User: How does this nanobody sit on its target, guanylate kinase from Eubacteriales?

Target: MTASPNKKGTLFVLSGPSGAGKGTLIQRVFELDNSFYYSVSATTREMREGEQDGVNYFFLTREKFEELINKNELLEYTEFCGNYYGTPTRMIDEKLNNGISVILEIETDGASQIKKKRPDCKSIFILPPSYEVLAHRLKKRNTETEEKIQRRLARAKEELLEAEKYDFKVINDELETAAQELLDILKNN

Starting design: EVQLVESGGGVVQPGGSLRLSCAASGFTLGAFNTYWYRQAAGIERELIAAISVNGVTKYVDSVKGRFTISRDNSENTMYLQMNSLRAEDTGLYYCARMDFYRGRYGDDPPPDSWGQGTLVTVSS

Here is the predicted structure of the unmutated complex.
Amino acid sequence: MTASPNKKGTLFVLSGPSGAGKGTLIQRVFELDNSFYYSVSATTREMREGEQDGVNYFFLTREKFEELINKNELLEYTEFCGNYYGTPTRMIDEKLNNGISVILEIETDGASQIKKKRPDCKSIFILPPSYEVLAHRLKKRNTETEEKIQRRLARAKEELLEAEKYDFKVINDELETAAQELLDILKNN
Amino acid sequence: EVQLVESGGGVVQPGGSLRLSCAASGFTLGAFNTYWYRQAAGIERELIAAISVNGVTKYVDSVKGRFTISRDNSENTMYLQMNSLRAEDTGLYYCARMDFYRGRYGDDPPPDSWGQGTLVTVSS
């Protein structure tokens, strides 16, 4: 069914800890229904081999990115490892106004910024089946020191507490079940 | 099993046209960012065109305006229409797929899947 001209799309903000399987889940949803727009971030980091501007990111100079900040043309932004990352507002609004729902994968801090600016967005948190399963996965793939593993576990624990703030939670235990659950949320909101 | 199979290569005169195909099996083509690469003799493989999961097409400067990437989801096939071919377009042409999800900072690179290539020769 095509979207009506009178009905705007919904902004979906999707978060979850590393190891929750967000990528596989989002990929599976798009295999089932690719009518959504997957939001492309803007960044000041240099383009890597195999990346394309407008596909993986919008690659901007620092000066151009700061211009967007000054003009208030970003829905959110942050700095990571000396580079800016952000979500340009215009592309999001263009899609929403044309009845196309948007999936924006983002960390919890960015999600909080967006919820303040767009209280009508729908936030979705992807959970592992349990903290114990997440901890086991991180420890079993142990190529890092115990100190680094404990830092990642502590961060994941904090992120799981943030799940209480989200409109929807999806437990990613069995992929097909979780993908259908996520797709139902995307289609019914 | 994920497979990508290129076809449509051949020998063509400068100024000529070819249409390459990339038939995909074992996955849904339109659910991935997919790419055309080419490799001239003695040179590393280079990206020339991309079509994103969102349907956005992009080209490197050397082919912009001459090449067109497209896909047909009903046939699970990606295409590269090559017009105004030049001698420097000679090489093996590969299609490739990549998961579109890379994390916010691009620190979870997806595995690559590649075809075996189809040869394009532009003889002067």

Reply: With each chain numbered sequentially, CDR1 lies against the target helix carrying Gln27, Phe30 and Glu31, while CDR2 meets target loops around Tyr38 and Val55. CDR3 reaches from that helix to the target's strands, where binder Arg104 forms a salt bridge with target Glu76. All structures and outcomes here are computed, and none has been checked by experiment. The starting design is the baseline until a variant improves on it.

User: What happens with binder Phe32 to His and Tyr105 to Gln?

Reply: Phe32 rests on target Gln27, while Tyr105 lies against target Phe80, Tyr85 and Glu107, hydrogen bonding to the last. The modelled interaction gets much weaker. No reliable pose emerges, and the effects of the two replacements cannot be separated.

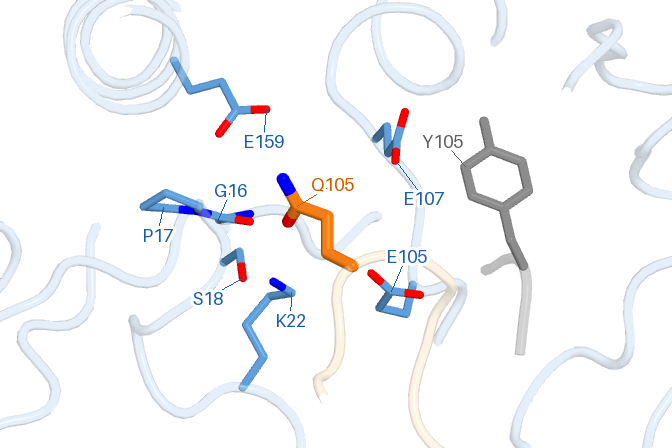
Tyr105 to Gln is overlaid on the baseline pose, with the old side chain gray, the new one orange and target residues, including Lys22 and Glu107, blue. In every panel, a dashed line is a polar contact in that particular model; the text follows the consensus of the predictions, so the two can differ.

User: And binder Tyr59 to Phe?

Reply: This CDR2 residue only grazes target Gln52. The replacement weakens the modelled interaction and leaves the pose uncertain. The lost hydroxyl may matter, but so faint a contact does not explain why.

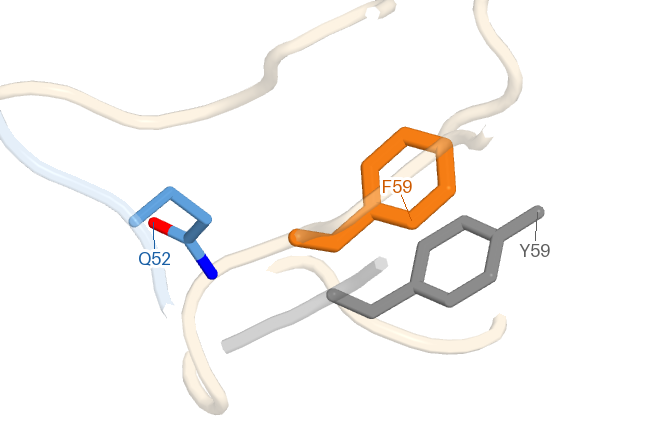
Tyr59 to Phe is shown beside target Gln52.

User: What about binder Phe32 to Tyr with Tyr105 to Glu?

Reply: Phe32 touches target Gln27, and Tyr105 meets target Phe80, Tyr85 and Glu107. This trial gives a far weaker modelled interaction, with no dependable pose. A negative charge near target Glu107 could be unfavorable, though either replacement may contribute.

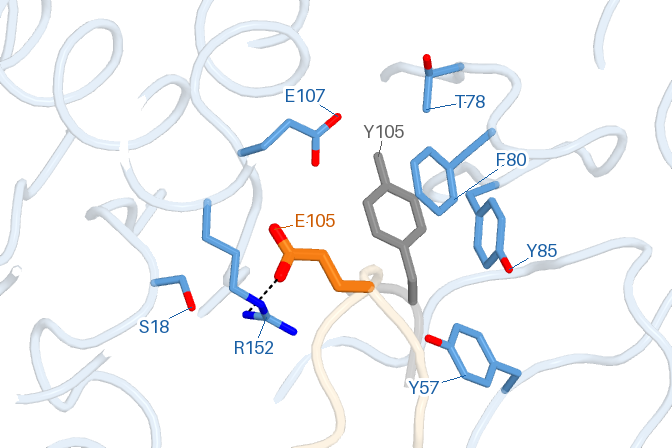
Tyr105 to Glu appears with target residues including Phe80, Tyr85 and Glu107.

User: How does binder Asn54 to Ser fare?

Reply: Asn54, in CDR2, nestles against target Tyr37 and Tyr38 and hydrogen bonds to the latter's backbone. The modelled interaction becomes much weaker. The new placement is unclear, but serine may be too short to keep that bond.

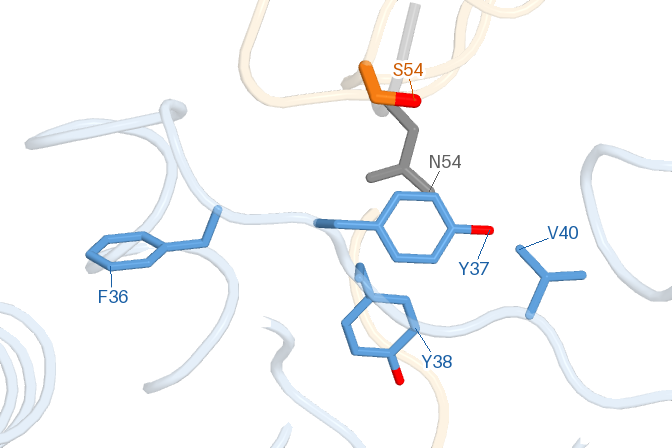
Asn54 to Ser is overlaid on the baseline pose near target Tyr37 and Tyr38.

User: And binder Thr28 to Arg?

Reply: Thr28, in CDR1, leans on target Glu31. With arginine, the modelled interaction is weaker and the pose unresolved. Although the charges are complementary, the long side chain may fit poorly against the helix.

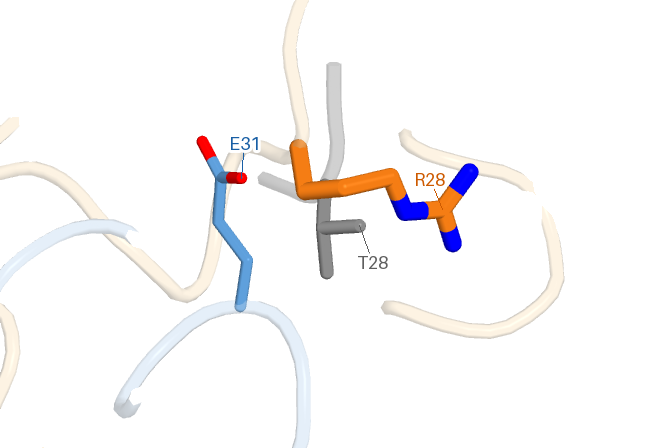
Thr28 to Arg is shown with target Glu31.

User: What does binder Tyr105 to Met do?

Reply: The tyrosine contacts target Phe80 and Tyr85 and bonds to target Glu107. The modelled interaction weakens, and no pose is trustworthy. Methionine is hydrophobic, but probably cannot stand in for both a flat ring and a hydroxyl.

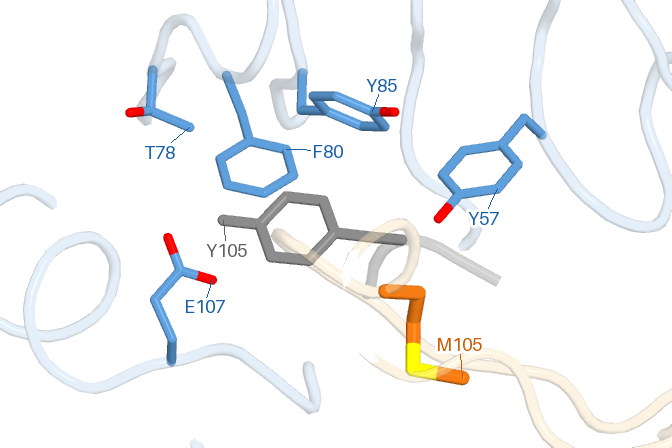
Tyr105 to Met appears near target Phe80, Tyr85 and Glu107.

User: What about binder Asn33 to Trp?

Reply: Asn33, in CDR1, sits against target Val55. A much weaker modelled interaction results. Tryptophan may crowd this spot, though there is no settled pose to confirm it.

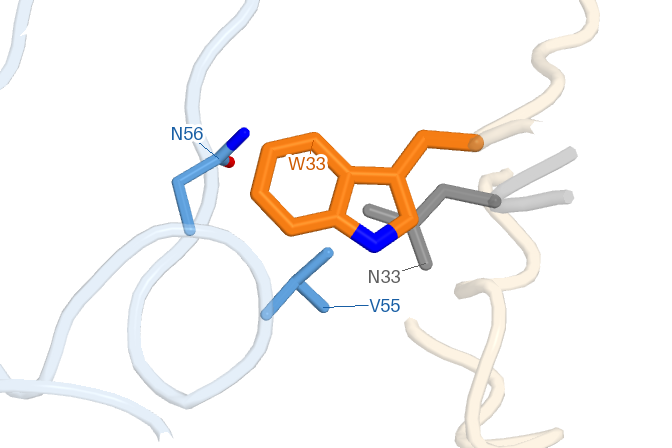
Asn33 to Trp is shown with target Val55 and Asn56.

User: And binder Asn33 to Thr?

Reply: The starting contact is again target Val55. The modelled interaction gets far weaker here too, with uncertain geometry. Since both a large and a small replacement suffer, asparagine's particular shape or amide group probably matters more than size alone.

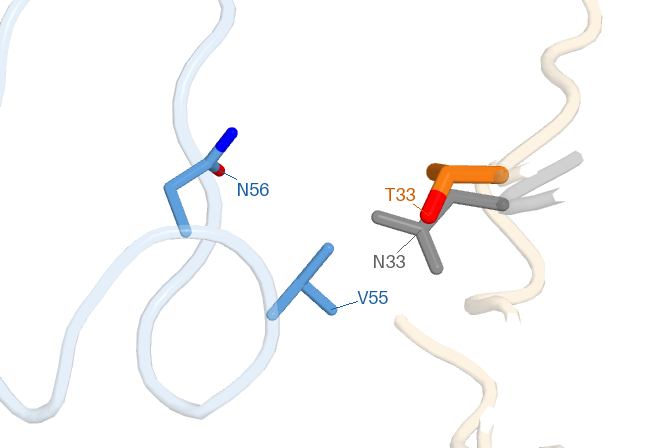
Asn33 to Thr is drawn beside target Val55 and Asn56.

User: How about binder Tyr105 to Asp?

Reply: This removes the ring that meets target Phe80, Tyr85 and Glu107. The modelled interaction weakens sharply, leaving no reliable pose. Aspartate likely sacrifices nonpolar contact while bringing like charge toward target Glu107, which would explain why it fares worse than methionine.

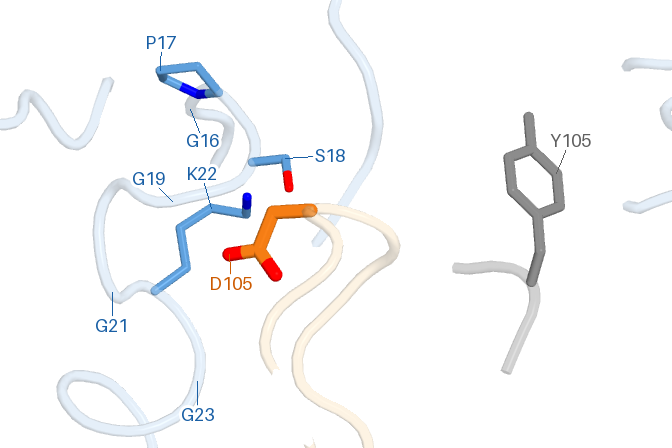
Tyr105 to Asp is overlaid on the baseline pose, with target residues including Ser18 and Lys22.

User: And binder Val56 to Ile?

Reply: Val56, in CDR2, just brushes target Gly54. The modelled interaction comes out weaker, and the binder cannot be placed with confidence. The contacts do not explain why one extra carbon matters.

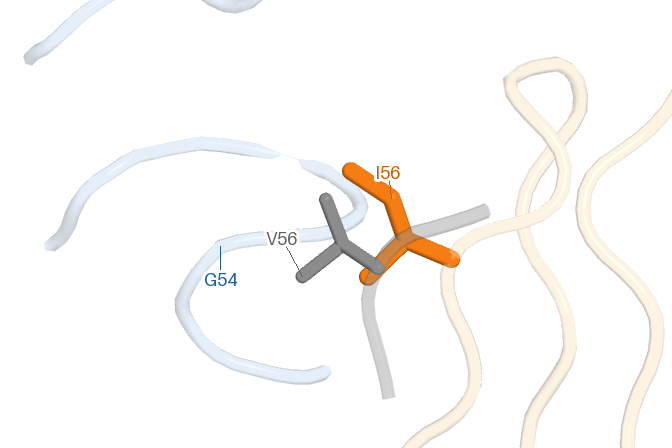
Val56 to Ile is shown beside target Gly54.

User: What happens with binder Met98 to Gln and Phe100 to Ile?

Reply: Both are in CDR3. Met98 has no consistent target contact, while Phe100 lies against target Ile26, Gln27, Phe30 and Tyr38. The modelled interaction gets stronger, so this becomes the baseline.

Ile100 still touches target Phe30 and Tyr38, and its backbone hydrogen bonds to target Gln27. Gln98 grazes target Asn56. Elsewhere, binder Arg104 meets target Gly86, binder Asp107 forms a salt bridge with target Arg48, and binder Asp108 bonds to target Asn56. The loop may seat better as a whole, but neither replacement can be credited alone.

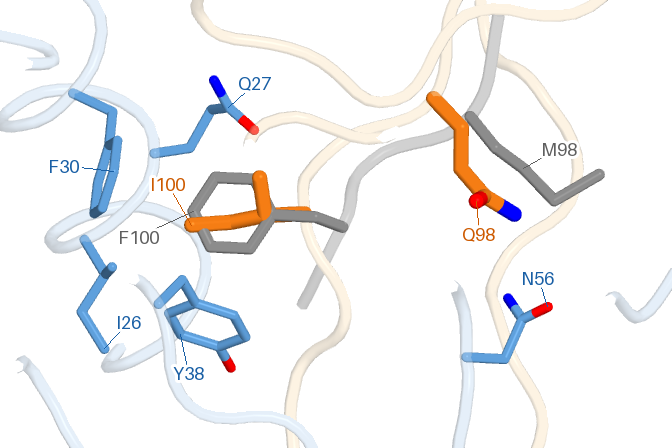
Met98 to Gln and Phe100 to Ile appear with target Gln27, Phe30, Tyr38 and Asn56.

User: And binder Asp108 to Thr?

Reply: Asp108, in CDR3, bonds to target Asn56 and lies near the similarly charged target Glu51. The modelled interaction strengthens, and the replacement is kept. Threonine touches both residues and hydrogen bonds to Glu51, while the backbone of binder Gly30 gains a bond to target Asn34. A neutral hydroxyl probably turns repulsion into a useful contact.

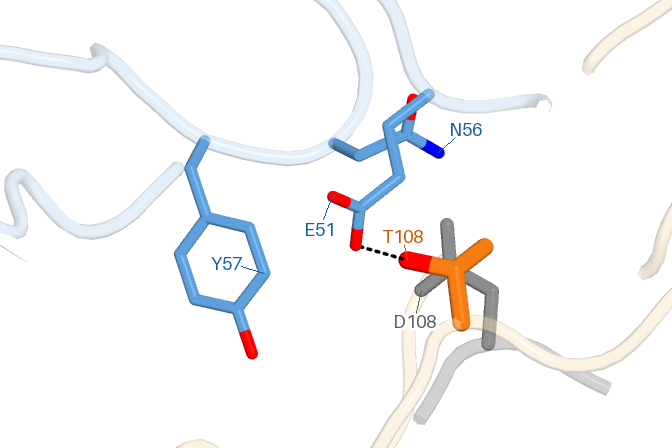
Asp108 to Thr is shown with target Glu51, Asn56 and Tyr57.

User: What about binder Asp99 to Pro?

Reply: Asp99, in CDR3, rests on target Gln27. Proline gives a stronger modelled interaction and joins the baseline. It only skims Gln27, but binder Thr28 gains contact with target Glu31, and binder Lys58 bonds to the backbone of target Asp53. Binder Arg104 loses a bond to target Thr87, and binder Tyr105 loses its packing against target Glu107. Proline restricts the backbone, so it may steady a suitable loop shape.

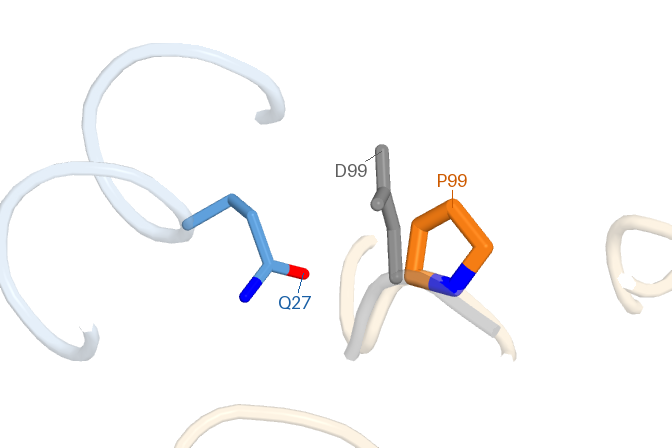
Asp99 to Pro is drawn beside target Gln27.

User: How do binder Arg102 to Pro and Gly103 to Ser fare?

Reply: In the baseline's CDR3, Arg102 hydrogen bonds to target Ser41 and leans on target Tyr57, which Gly103 brushes. The modelled interaction is essentially unchanged, so neither is kept. Pro102 meets target Gly23 and Glu105, and Ser103 still grazes target Tyr57. Binder Arg104 regains its bond to target Thr87 as binder Lys58 loses its bond to target Asp53, so gains and losses may cancel.

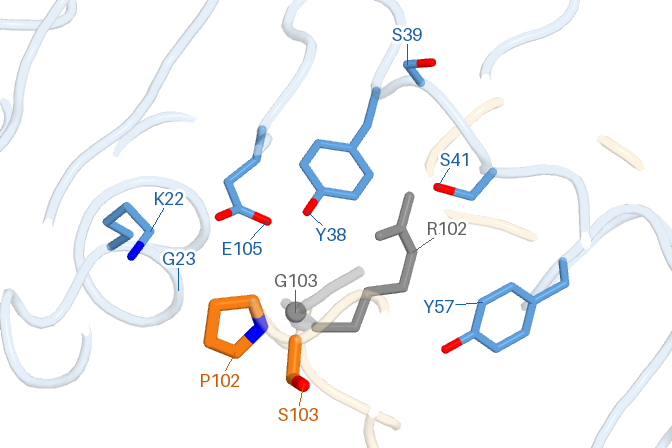
Arg102 to Pro and Gly103 to Ser appear with target Gly23, Ser41, Tyr57 and Glu105.

User: And binder Phe32 to Leu with Gly103 to Asn?

Reply: Phe32 now touches target Gln27 and Glu31, and Gly103 skims target Tyr57. The modelled interaction grows stronger, and both replacements carry forward. Leu32 keeps only the Gln27 contact, while Asn103 remains at the edge of Tyr57. Binder Val53 gains contact with target Tyr38, as does binder Ile100 with target Gly23, although CDR1 loses some backbone hydrogen bonds. The loops may fit more snugly, but the trial does not isolate either replacement.

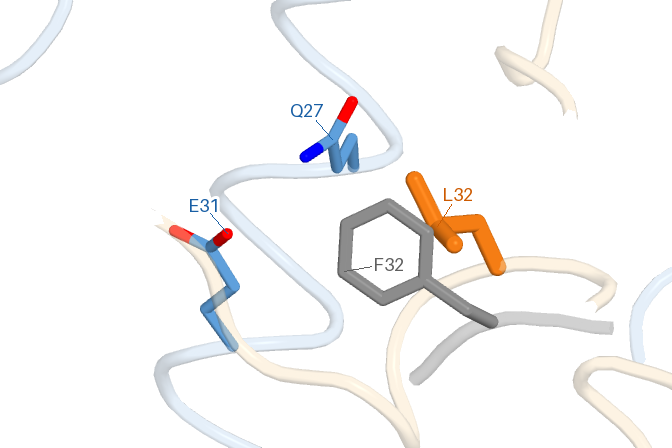
Phe32 to Leu is shown with target Gln27 and Glu31.

User: What does binder Ser52 to Leu do?

Reply: Ser52, in CDR2, lies against target Val55. The modelled interaction gets much weaker, so the baseline stands. Leucine still touches Val55, but the binder shifts. Binder Arg97 gains a salt bridge with target Glu31, while binder Thr28 loses hold of that residue and binder Ala31 leaves target Phe30. The added bulk probably pushes the nanobody out of position.

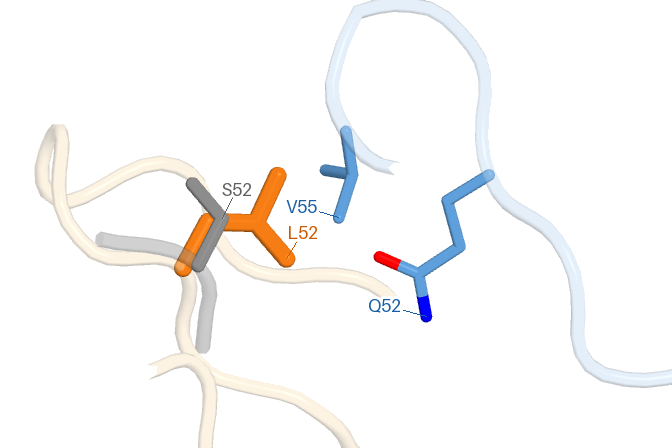
Ser52 to Leu appears near target Gln52 and Val55, with the baseline binder overlaid on the new pose.

User: Which design is best overall?

Reply: It combines binder Phe32 to Leu, Met98 to Gln, Asp99 to Pro, Phe100 to Ile, Gly103 to Asn and Asp108 to Thr. Its modelled interaction is much stronger than the starting design's, and its interface is confidently predicted.

Its sequence is: EVQLVESGGGVVQPGGSLRLSCAASGFTLGALNTYWYRQAAGIERELIAAISVNGVTKYVDSVKGRFTISRDNSENTMYLQMNSLRAEDTGLYYCARQPIYRNRYGDTPPPDSWGQGTLVTVSS

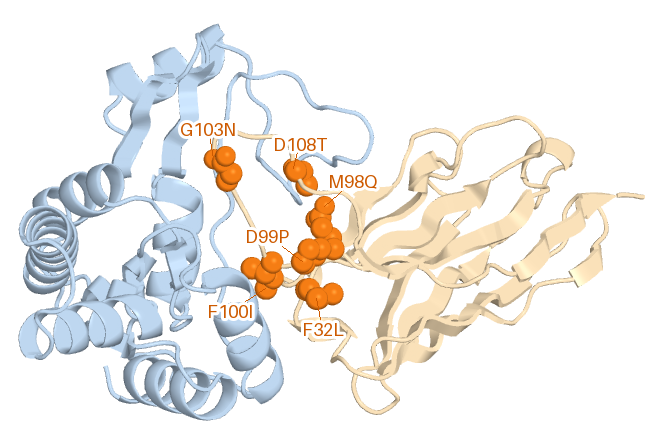
The whole complex shows the target in pale blue and the binder in pale orange, with replaced side chains as orange spheres.

User: What does this target want from a binder?

Reply: The predictions favor an interface carried largely by CDR3. Binder position 105 prefers tyrosine, with a ring for target Phe80 and Tyr85 and a hydrogen bond to target Glu107. Binder Arg104 and Asp107 pair with target Glu76 and Arg48, though neither is varied here. A neutral hydroxyl suits binder position 108, beside target Glu51, and proline suits position 99. Aliphatic side chains at binder positions 32 and 100 fit the target helix, although they are favored only alongside Asn103 and Gln98, respectively.

The predictions also favor keeping binder Asn33, Asn54 and a small Ser52 against the target's loops, along with binder Thr28, Val56 and Tyr59. They argue against acidic side chains near target Glu51 or Glu107, extra bulk beside target Val55, and assuming that a lightly contacting residue is free to change.